# Side-chain requirements for a minibinder against a Knr4/Smi1-like protein

A binder for this site must cover exposed aromatic rings while accommodating the acidic and basic side chains interspersed among them. The target was a bacterial Knr4/Smi1-like domain-containing protein, and the binder was a helical miniprotein of 65 residues. All structures and changes in binding were computational predictions, and none was checked by experiment.

Target sequence: MVWRAEHQILTDAGVTVAPGLTEAELDRAESVIGARFPPDLRSFLSEGLPVGGRFPDWRGPDSTDIRRQLDWPFEGMAFDIGNNAFWLDAWGARPSELQEAIRIARAIVAEAPRLIPIAGHRYIPAEPALAGNPIFSVYQTDIIYYGSELATYLRHEFHRIPHVDAVREGTRRIRFWSELVDANE

Starting binder sequence: MSRRRIEDIEEYIKEKGMSRDEIRQFYSEIREEFNGEDDDSPDSKAELHELLDFLYDLVMEAEDD

Computed backbone of the complex, before any changes:
């Protein structure tokens, strides 16, 4: 069990960990959401499934709760476009009509790596399809790193290591999302 | 914005029964106040995101219009 220590951290923090997802359950979850789990997340979920609270229940991947979590990043961005003047210079001139601005932003975000929810408003990008992607915390357009990779994220969130130890120099840059992190700095 | 002020805002939102859009706008206001403070380090931003977990729950539970 590659993830034994991490699942123990979760259970010590009071998280219920159900039996891991089967290959068929993982394939179904990926099919329903239209994205592949990165290899480390896939391996983690196959060894144990955190349930309850803010965790997505991947045994019901078509649930309303998971759809709301998947929609959270763009819905928050659209809110900031409409209400808080959010627009990146790289996107060109902002259209005067709100619905056109949202359409442009949606098209741009659709080309970005998919964000897969880990817990609450913490997400792992599906691209690149490699282990070691960082975890983002996403609240509207306030987007920050929350761990340099899955293991350090879990220690940050559930074993209470300091943020400076969870987000290290050399964190992998993720197309689009890391640029939004930079824009907040 | 201090941690104590964030906790007061959390209690306020619960008492008011804010709509989803009202909670989103309230967070936007908190973010603006936080960005204007001296301590906007990555550690302080991470602490803000942890404290705002409650607002996430409220937005996800709130019904739209």
């Amino acid at each position: 069990m590659v993830w034994r220590a991490e699942h123990q951290i979760l259970t010590d923090a009071g998280v219920t960990v159900a039996p891991g997802l089967t290959e068929a359950e993982l394939d179904r979850a990926e099919s329903v959401i239209g994205a592949r789990f990165p290899p480390d997340l896939r391996s983690f979920l196959s060894e144990g499934l955190p349930v309850g609270g803010r965790f997505p229940d991947w045994r019901g991947p078509d649930s309303t709760d998971i759809r709301r979590q998947l929609d959270w990043p763009f819905e928050g961005m659209a809110f900031d476009i409409g209400n808080n003047a959010f627009w990146l210079d790289a996107w060109g001139a902002r259209p005067s009509e709100l619905q056109e601005a949202i359409r442009i932003a949606r098209a741009i975000v659709a080309e970005a790596p998919r964000l897969i929810p880990i817990a609450g408003h913490r997400y792992i990008p599906a691209e690149p399809a490699l282990a070691g992607n960082p975890i983002f915390s996403v609240y509207q357009t306030d987007i920050i790193y929350y761990g340099s990779e899955l293991a350090t994220y879990l220690r940050h969130e559930f074993h209470r290591i300091p943020h400076v130890d969870a987000v290290r120099e050399g964190t992998r840059r993720i197309r689009f999302w890391s640029e939004l992190v930079d824009a907040n700095e | 914005m201090s941690r104590r002020r964030i906790e007061d805002i959390e209690e306020y939102i619960k008492e008011k029964g804010m709509s989803r859009d009202e909670i989103r706008q309230f967070y936007s206001e908190i973010r603006e106040e936080f960005n204007g403070e001296d301590d906007d380090s990555p550690d302080s931003k991470a602490e803000l995101h942890e404290l705002l977990d409650f607002l996430y729950d409220l937005v996800m539970e709130a019904e739209d219009d």

In the starting model, binder helix 2 lay against target E75, F79, N84 and Q140, while helix 3 ran from target H163 past the strands to target W72. Each design was compared with the parent, the best sequence up to that point. Target residues are identified as such, and all others belong to the binder.

## Helix 2 and the aromatic contacts of helix 3

R24Y+D43Y+E50D was far inferior to the parent by the score. In the parent, R24 formed a salt bridge with target E75, E50 formed one with target R160, and D43 grazed target H163. The variant could not be placed reliably, so its contacts offered no explanation.

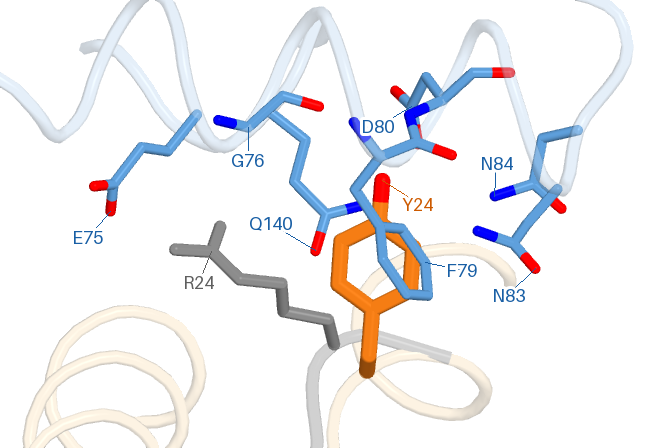
R24Y overlaid on the parent's pose near target E75, F79 and Q140, with the old side chain gray, the new one orange and target residues blue. Only one of the repeated predictions is pictured each time, with dashes for its possible hydrogen bonds; the text counts only contacts that most of the models share.

The score rated P42E+L48I+Y56A inferior. Y56 of helix 3 had rested against target R54, W72 and H121 and hydrogen-bonded to the backbone of target G120. Alanine touched only target H121 and Y139, and the pose shifted, possibly for want of the ring. Positions 42 and 48 lost contacts that were already marginal.

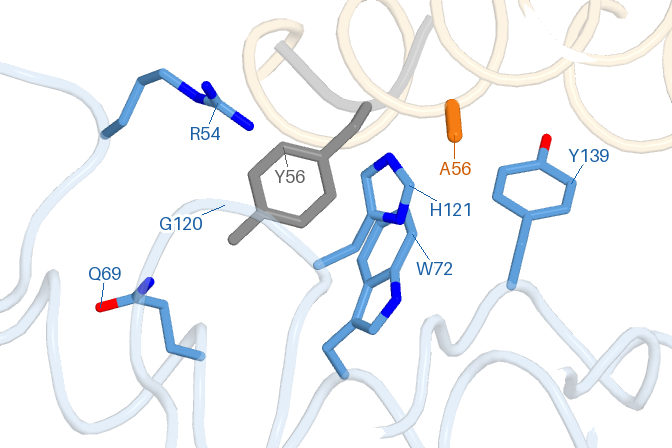
Y56A beside target R54, W72, H121 and Y139.

D21E+R24I+A46L was also inferior. Isoleucine, which cannot form a salt bridge, kept only the contact with target F79, a ring that position 21 no longer touched. On helix 3, L46 lacked the backbone hydrogen bond from A46 to target Y146.

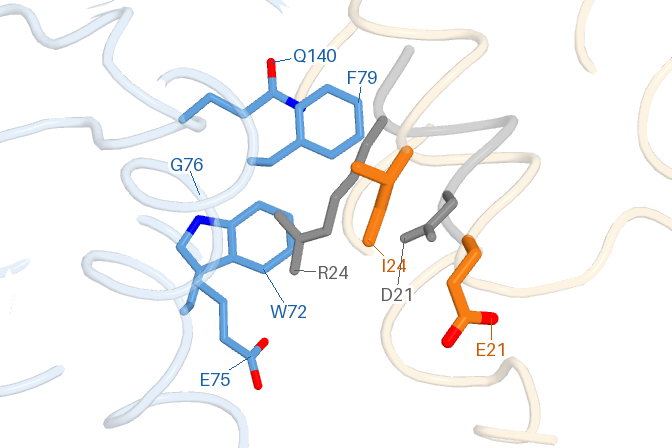
R24I and D21E near target E75, F79 and Q140.

## Helix 3 along the target strands

A46M+H49T+L55F scored about level with the parent, which was retained. H49 had hydrogen-bonded to target S137 and D142, whereas threonine lay against target I144 and Y146. M46 lost the bond to target Y146, and F55 stayed on target Y139. New packing by L48, L52 and Y56 may have offset the polar losses.

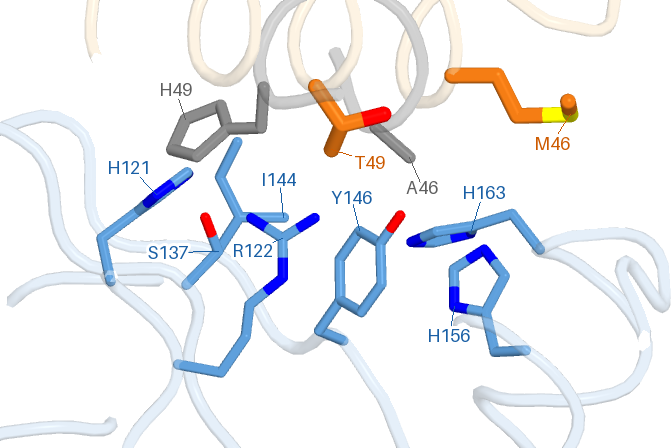
H49T and A46M near target S137, I144, Y146 and H163.

R24T+A46N+L55F proved inferior by the score. The short threonine touched target F79 but no longer target E75 or Q140, and N46 made no persistent contact. Because L55F had also appeared in the preceding, neutral design, the other substitutions were the likelier causes.

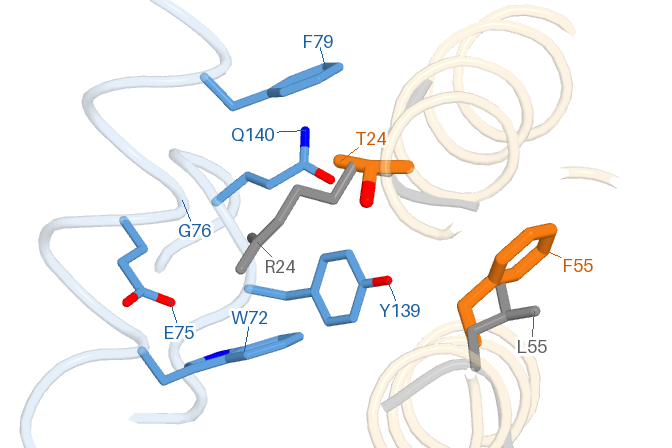
R24T and L55F near target E75, F79 and Y139.

E50R+L52F+M60E was superior by the score and became the parent. E50 had paired with target R160. Arginine instead formed a salt bridge with target E157 and hydrogen-bonded to the backbone of target H156 and E157, despite lying against the like-charged target R160. Its long side chain and donor-rich tip plausibly suited these acceptors, although its effect was not isolated. F52 only brushed target Y139, and E60 kept the contact with target R68 while giving up target Q69 and W72.

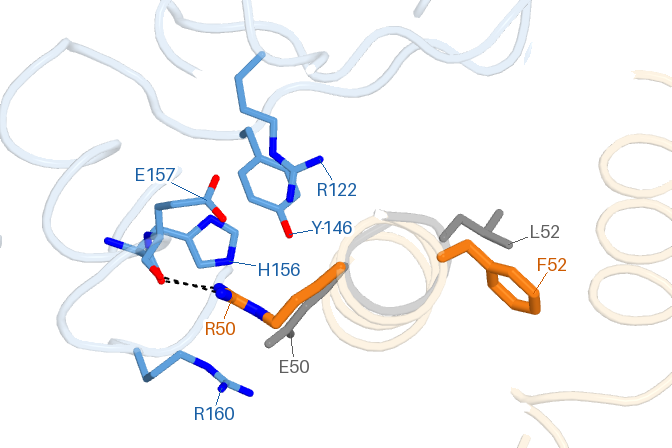
E50R and L52F, with target H156, E157 and R160.

## Charged positions on both helices

Against this parent, R24K+P42T+F52M was inferior. Lysine preserved the positive charge but lost the salt bridge to target E75 and the packing on target Q140, suggesting that charge alone was insufficient at position 24. Positions 42 and 52 remained peripheral.

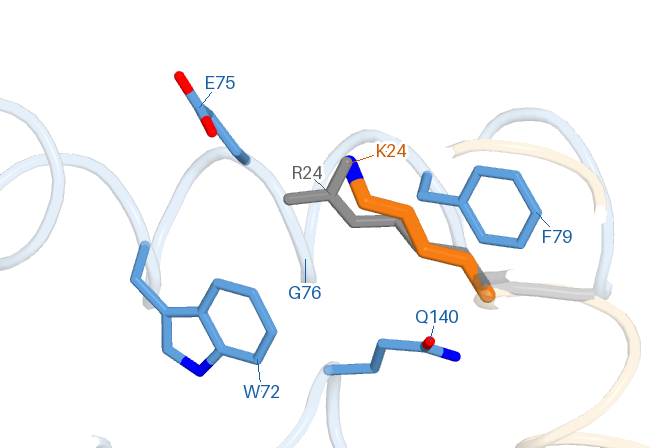
R24K near target E75, F79 and Q140.

By the score, A46R+R50E+V59A was far inferior. The restored glutamate hydrogen-bonded to target Y146 but made none of the arginine's bonds to target H156 and E157, consistent with a preference for arginine here. Replacing the small A46 also removed its contacts with target Y146, while A59 still touched target W72.

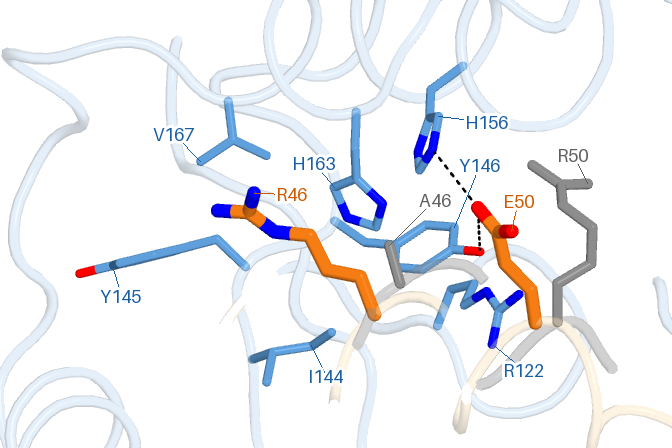
A46R and R50E near target Y146, H156 and H163.

## The surface around target W72, Y139 and Q140

Y27R+Y56E+E60H left the score essentially unchanged and was not kept. On helix 2, R27 exchanged the tyrosine's hydrogen bond to target D142 for one to target Q140 and lay against target W72 and Y139. E56 packed on the same rings and made a backbone hydrogen bond to target R54, while H60 left target R68. Both tyrosines thus appeared replaceable in this combination, perhaps because the rings stayed covered.

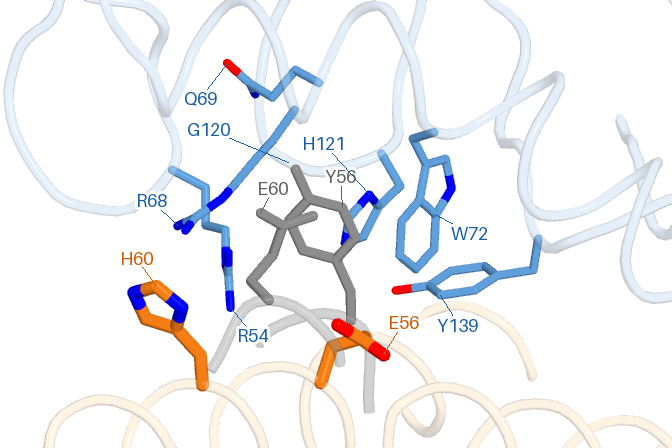
Y56E and E60H near target R54, R68, W72 and Y139.

R24I+Y27A+Y56V came out far inferior. I24 packed on target W72, Y139 and Q140 without the salt bridge, but A27 lost steady contact and V56 barely reached the surface. S28 also lost its hydrogen bonds to target N84 and Q140. Shortening both tyrosines probably left the aromatic surface poorly covered.

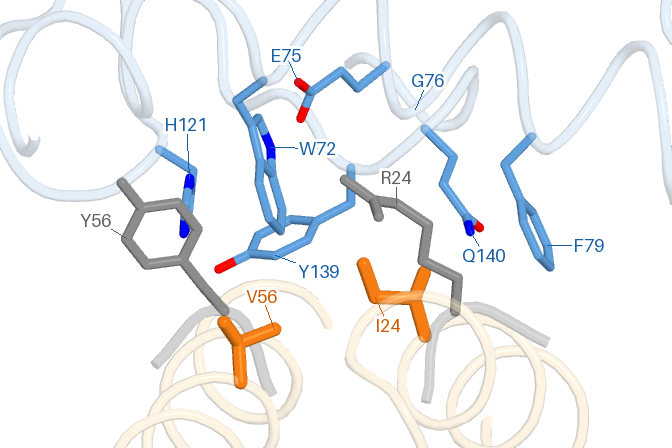
Y56V and R24I near target W72, H121, Y139 and Q140.

The score placed Q25N+S28G+L55R below the parent, as inferior. The shorter N25 lost the hydrogen bond to target N84 and only grazed target F79. G28 had no hydroxyl to offer target N84 or Q140, and glycine may also have destabilized helix 2. R55 abandoned the leucine's packing on target Y139.

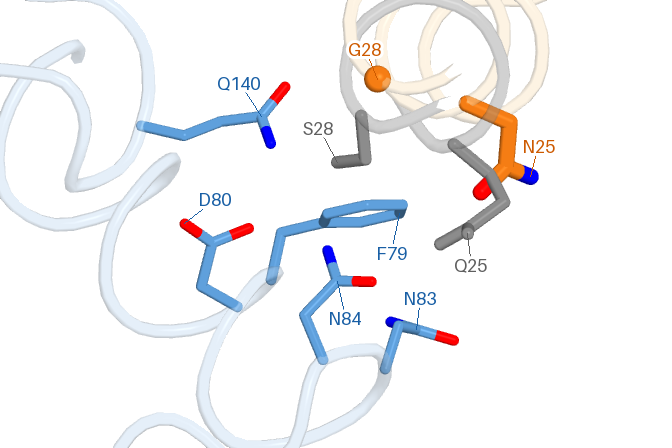
Q25N and S28G near target F79, N84 and Q140.

D21A+S28Q+P42A was neither superior nor inferior, so the parent stood. Q28 rested on target N84 without the serine's hydrogen bonds, A21 barely met target F79, and position 42 stayed marginal. New hydrogen bonds from R24 to target Q140 and from Y27 to target D80 may have compensated.

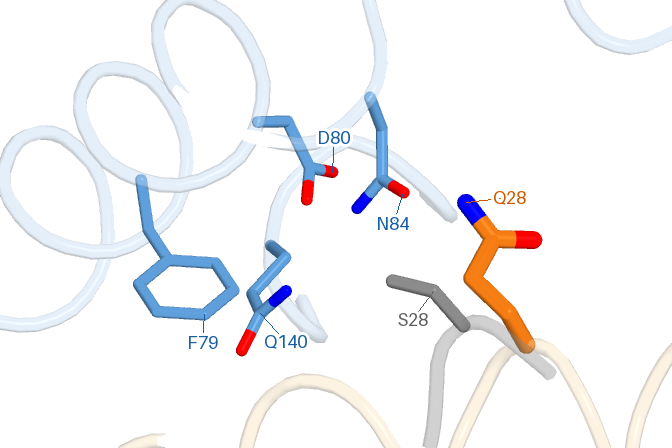
S28Q beside target F79, N84 and Q140.

R31K+P42T+H49V was inferior by the score. K31 still touched target D142 but lost the salt bridge, which K45 took up, and T42 lost its faint contact. V49 packed on target Y139 and Y146 but could not hydrogen-bond to target S137 or D142. Since H49T had been tolerated in an earlier combination, the histidine's bonds were probably not the whole explanation.

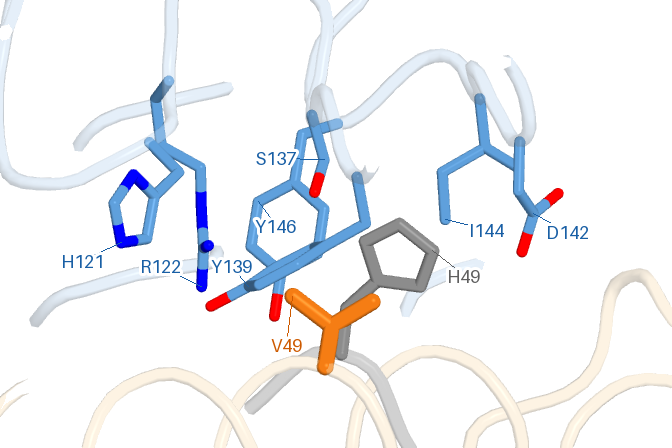
H49V near target S137, Y139, D142 and Y146.

R20Q+R24F+D43E scored as superior and replaced the parent. F24 gave up the salt bridge but packed across target W72, E75, G76, F79 and Q140, with a backbone hydrogen bond to the last. A flat, nonpolar ring plausibly suited this patch, where a glycine leaves room near aromatic side chains. Q20, unlike R20, engaged the target, touching target W72 and hydrogen-bonding to target E75. E43 kept a bond to the backbone of target H163 but not of target V164. The gain could not be assigned to one substitution, and the earlier result for the design containing R24Y remained unexplained.

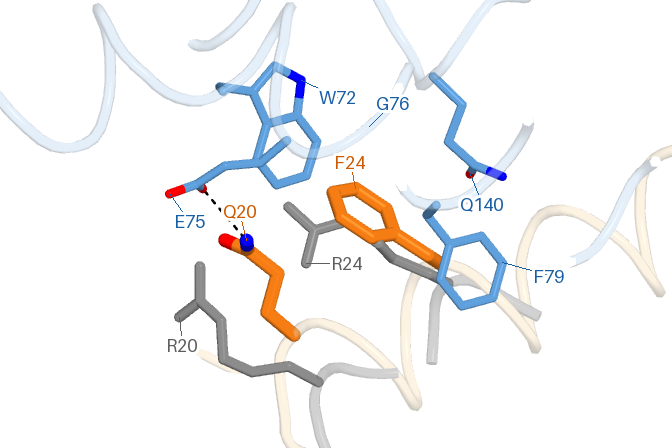
R24F and R20Q near target W72, E75, G76, F79 and Q140.

## The middle of helix 3

Relative to the updated parent, E47D+F52N+Y56L was far inferior. The shorter D47 lost the salt bridge to target R160. L56 left target W72 and scarcely touched target H121, while N52 set a polar amide against target Y139 in place of a ring. Lost charge pairing and poorer aromatic packing may both have contributed.

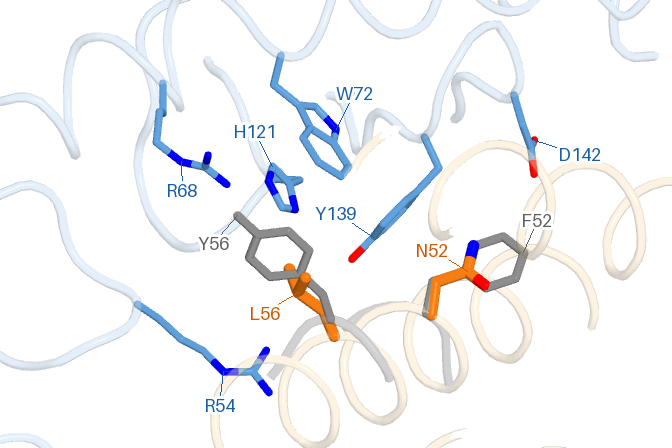
Y56L and F52N near target W72, H121 and Y139.

D21I+R50Q+D53Y was likewise far inferior by the score. Q50 lost the arginine's bonds to target H156 and E157. D53 had formed salt bridges with target R54 and R122; the neutral tyrosine packed against both but could not balance their charge. I21 stayed on target F79, so the helix 3 substitutions were the more probable causes.

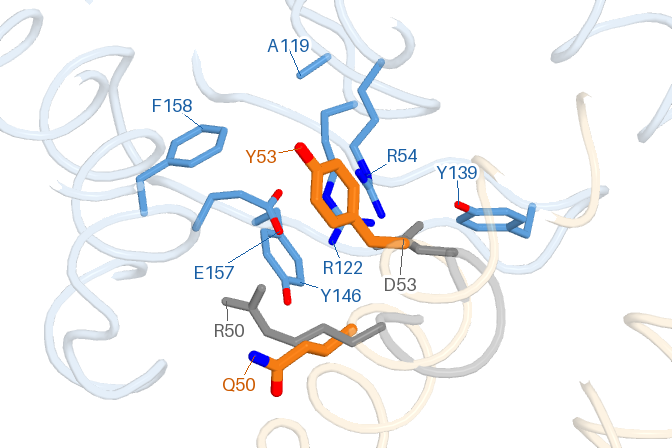
D53Y and R50Q near target R54, R122, Y146 and E157.

## What the predictions favored

The best design carried E50R+L52F+M60E and R20Q+R24F+D43E. It was superior to the starting binder by the score, and its interface was modelled with confidence.

Best binder sequence: MSRRRIEDIEEYIKEKGMSQDEIFQFYSEIREEFNGEDDDSPESKAELHRLFDFLYDLVEEAEDD

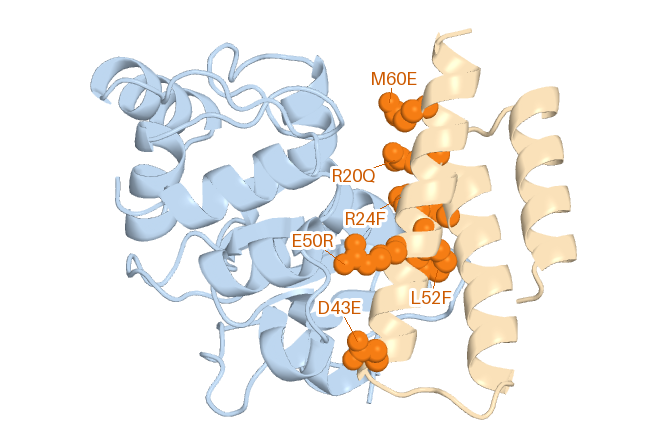
The final complex, with the target pale blue, the binder pale orange and side chains that differ from the start as orange spheres.

Because substitutions were made in groups, preferences at single positions remain inferences. On helix 2, the predictions favored phenylalanine at 24 across the patch formed by target W72, G76 and F79, with glutamine at 20 bonding to target E75. They also favored a long or aromatic side chain at 27 over target Y139, with R31 pairing with target D142.

On helix 3, they favored arginine at 50 for target E157 and the adjacent backbone, flanked by E47 for target R160 and D53 for target R54 and R122. A small residue at 46 fitted against target Y146, and H49 supplied hydrogen bonds to target S137 and D142. Tyrosine at 56 covered target W72, although glutamate was tolerated in one combination.

The predictions argued against isoleucine, threonine or lysine at 24, alanine, valine or leucine at 56, glycine at 28, replacing R50 with an acid or amide, and removing the charge at 53.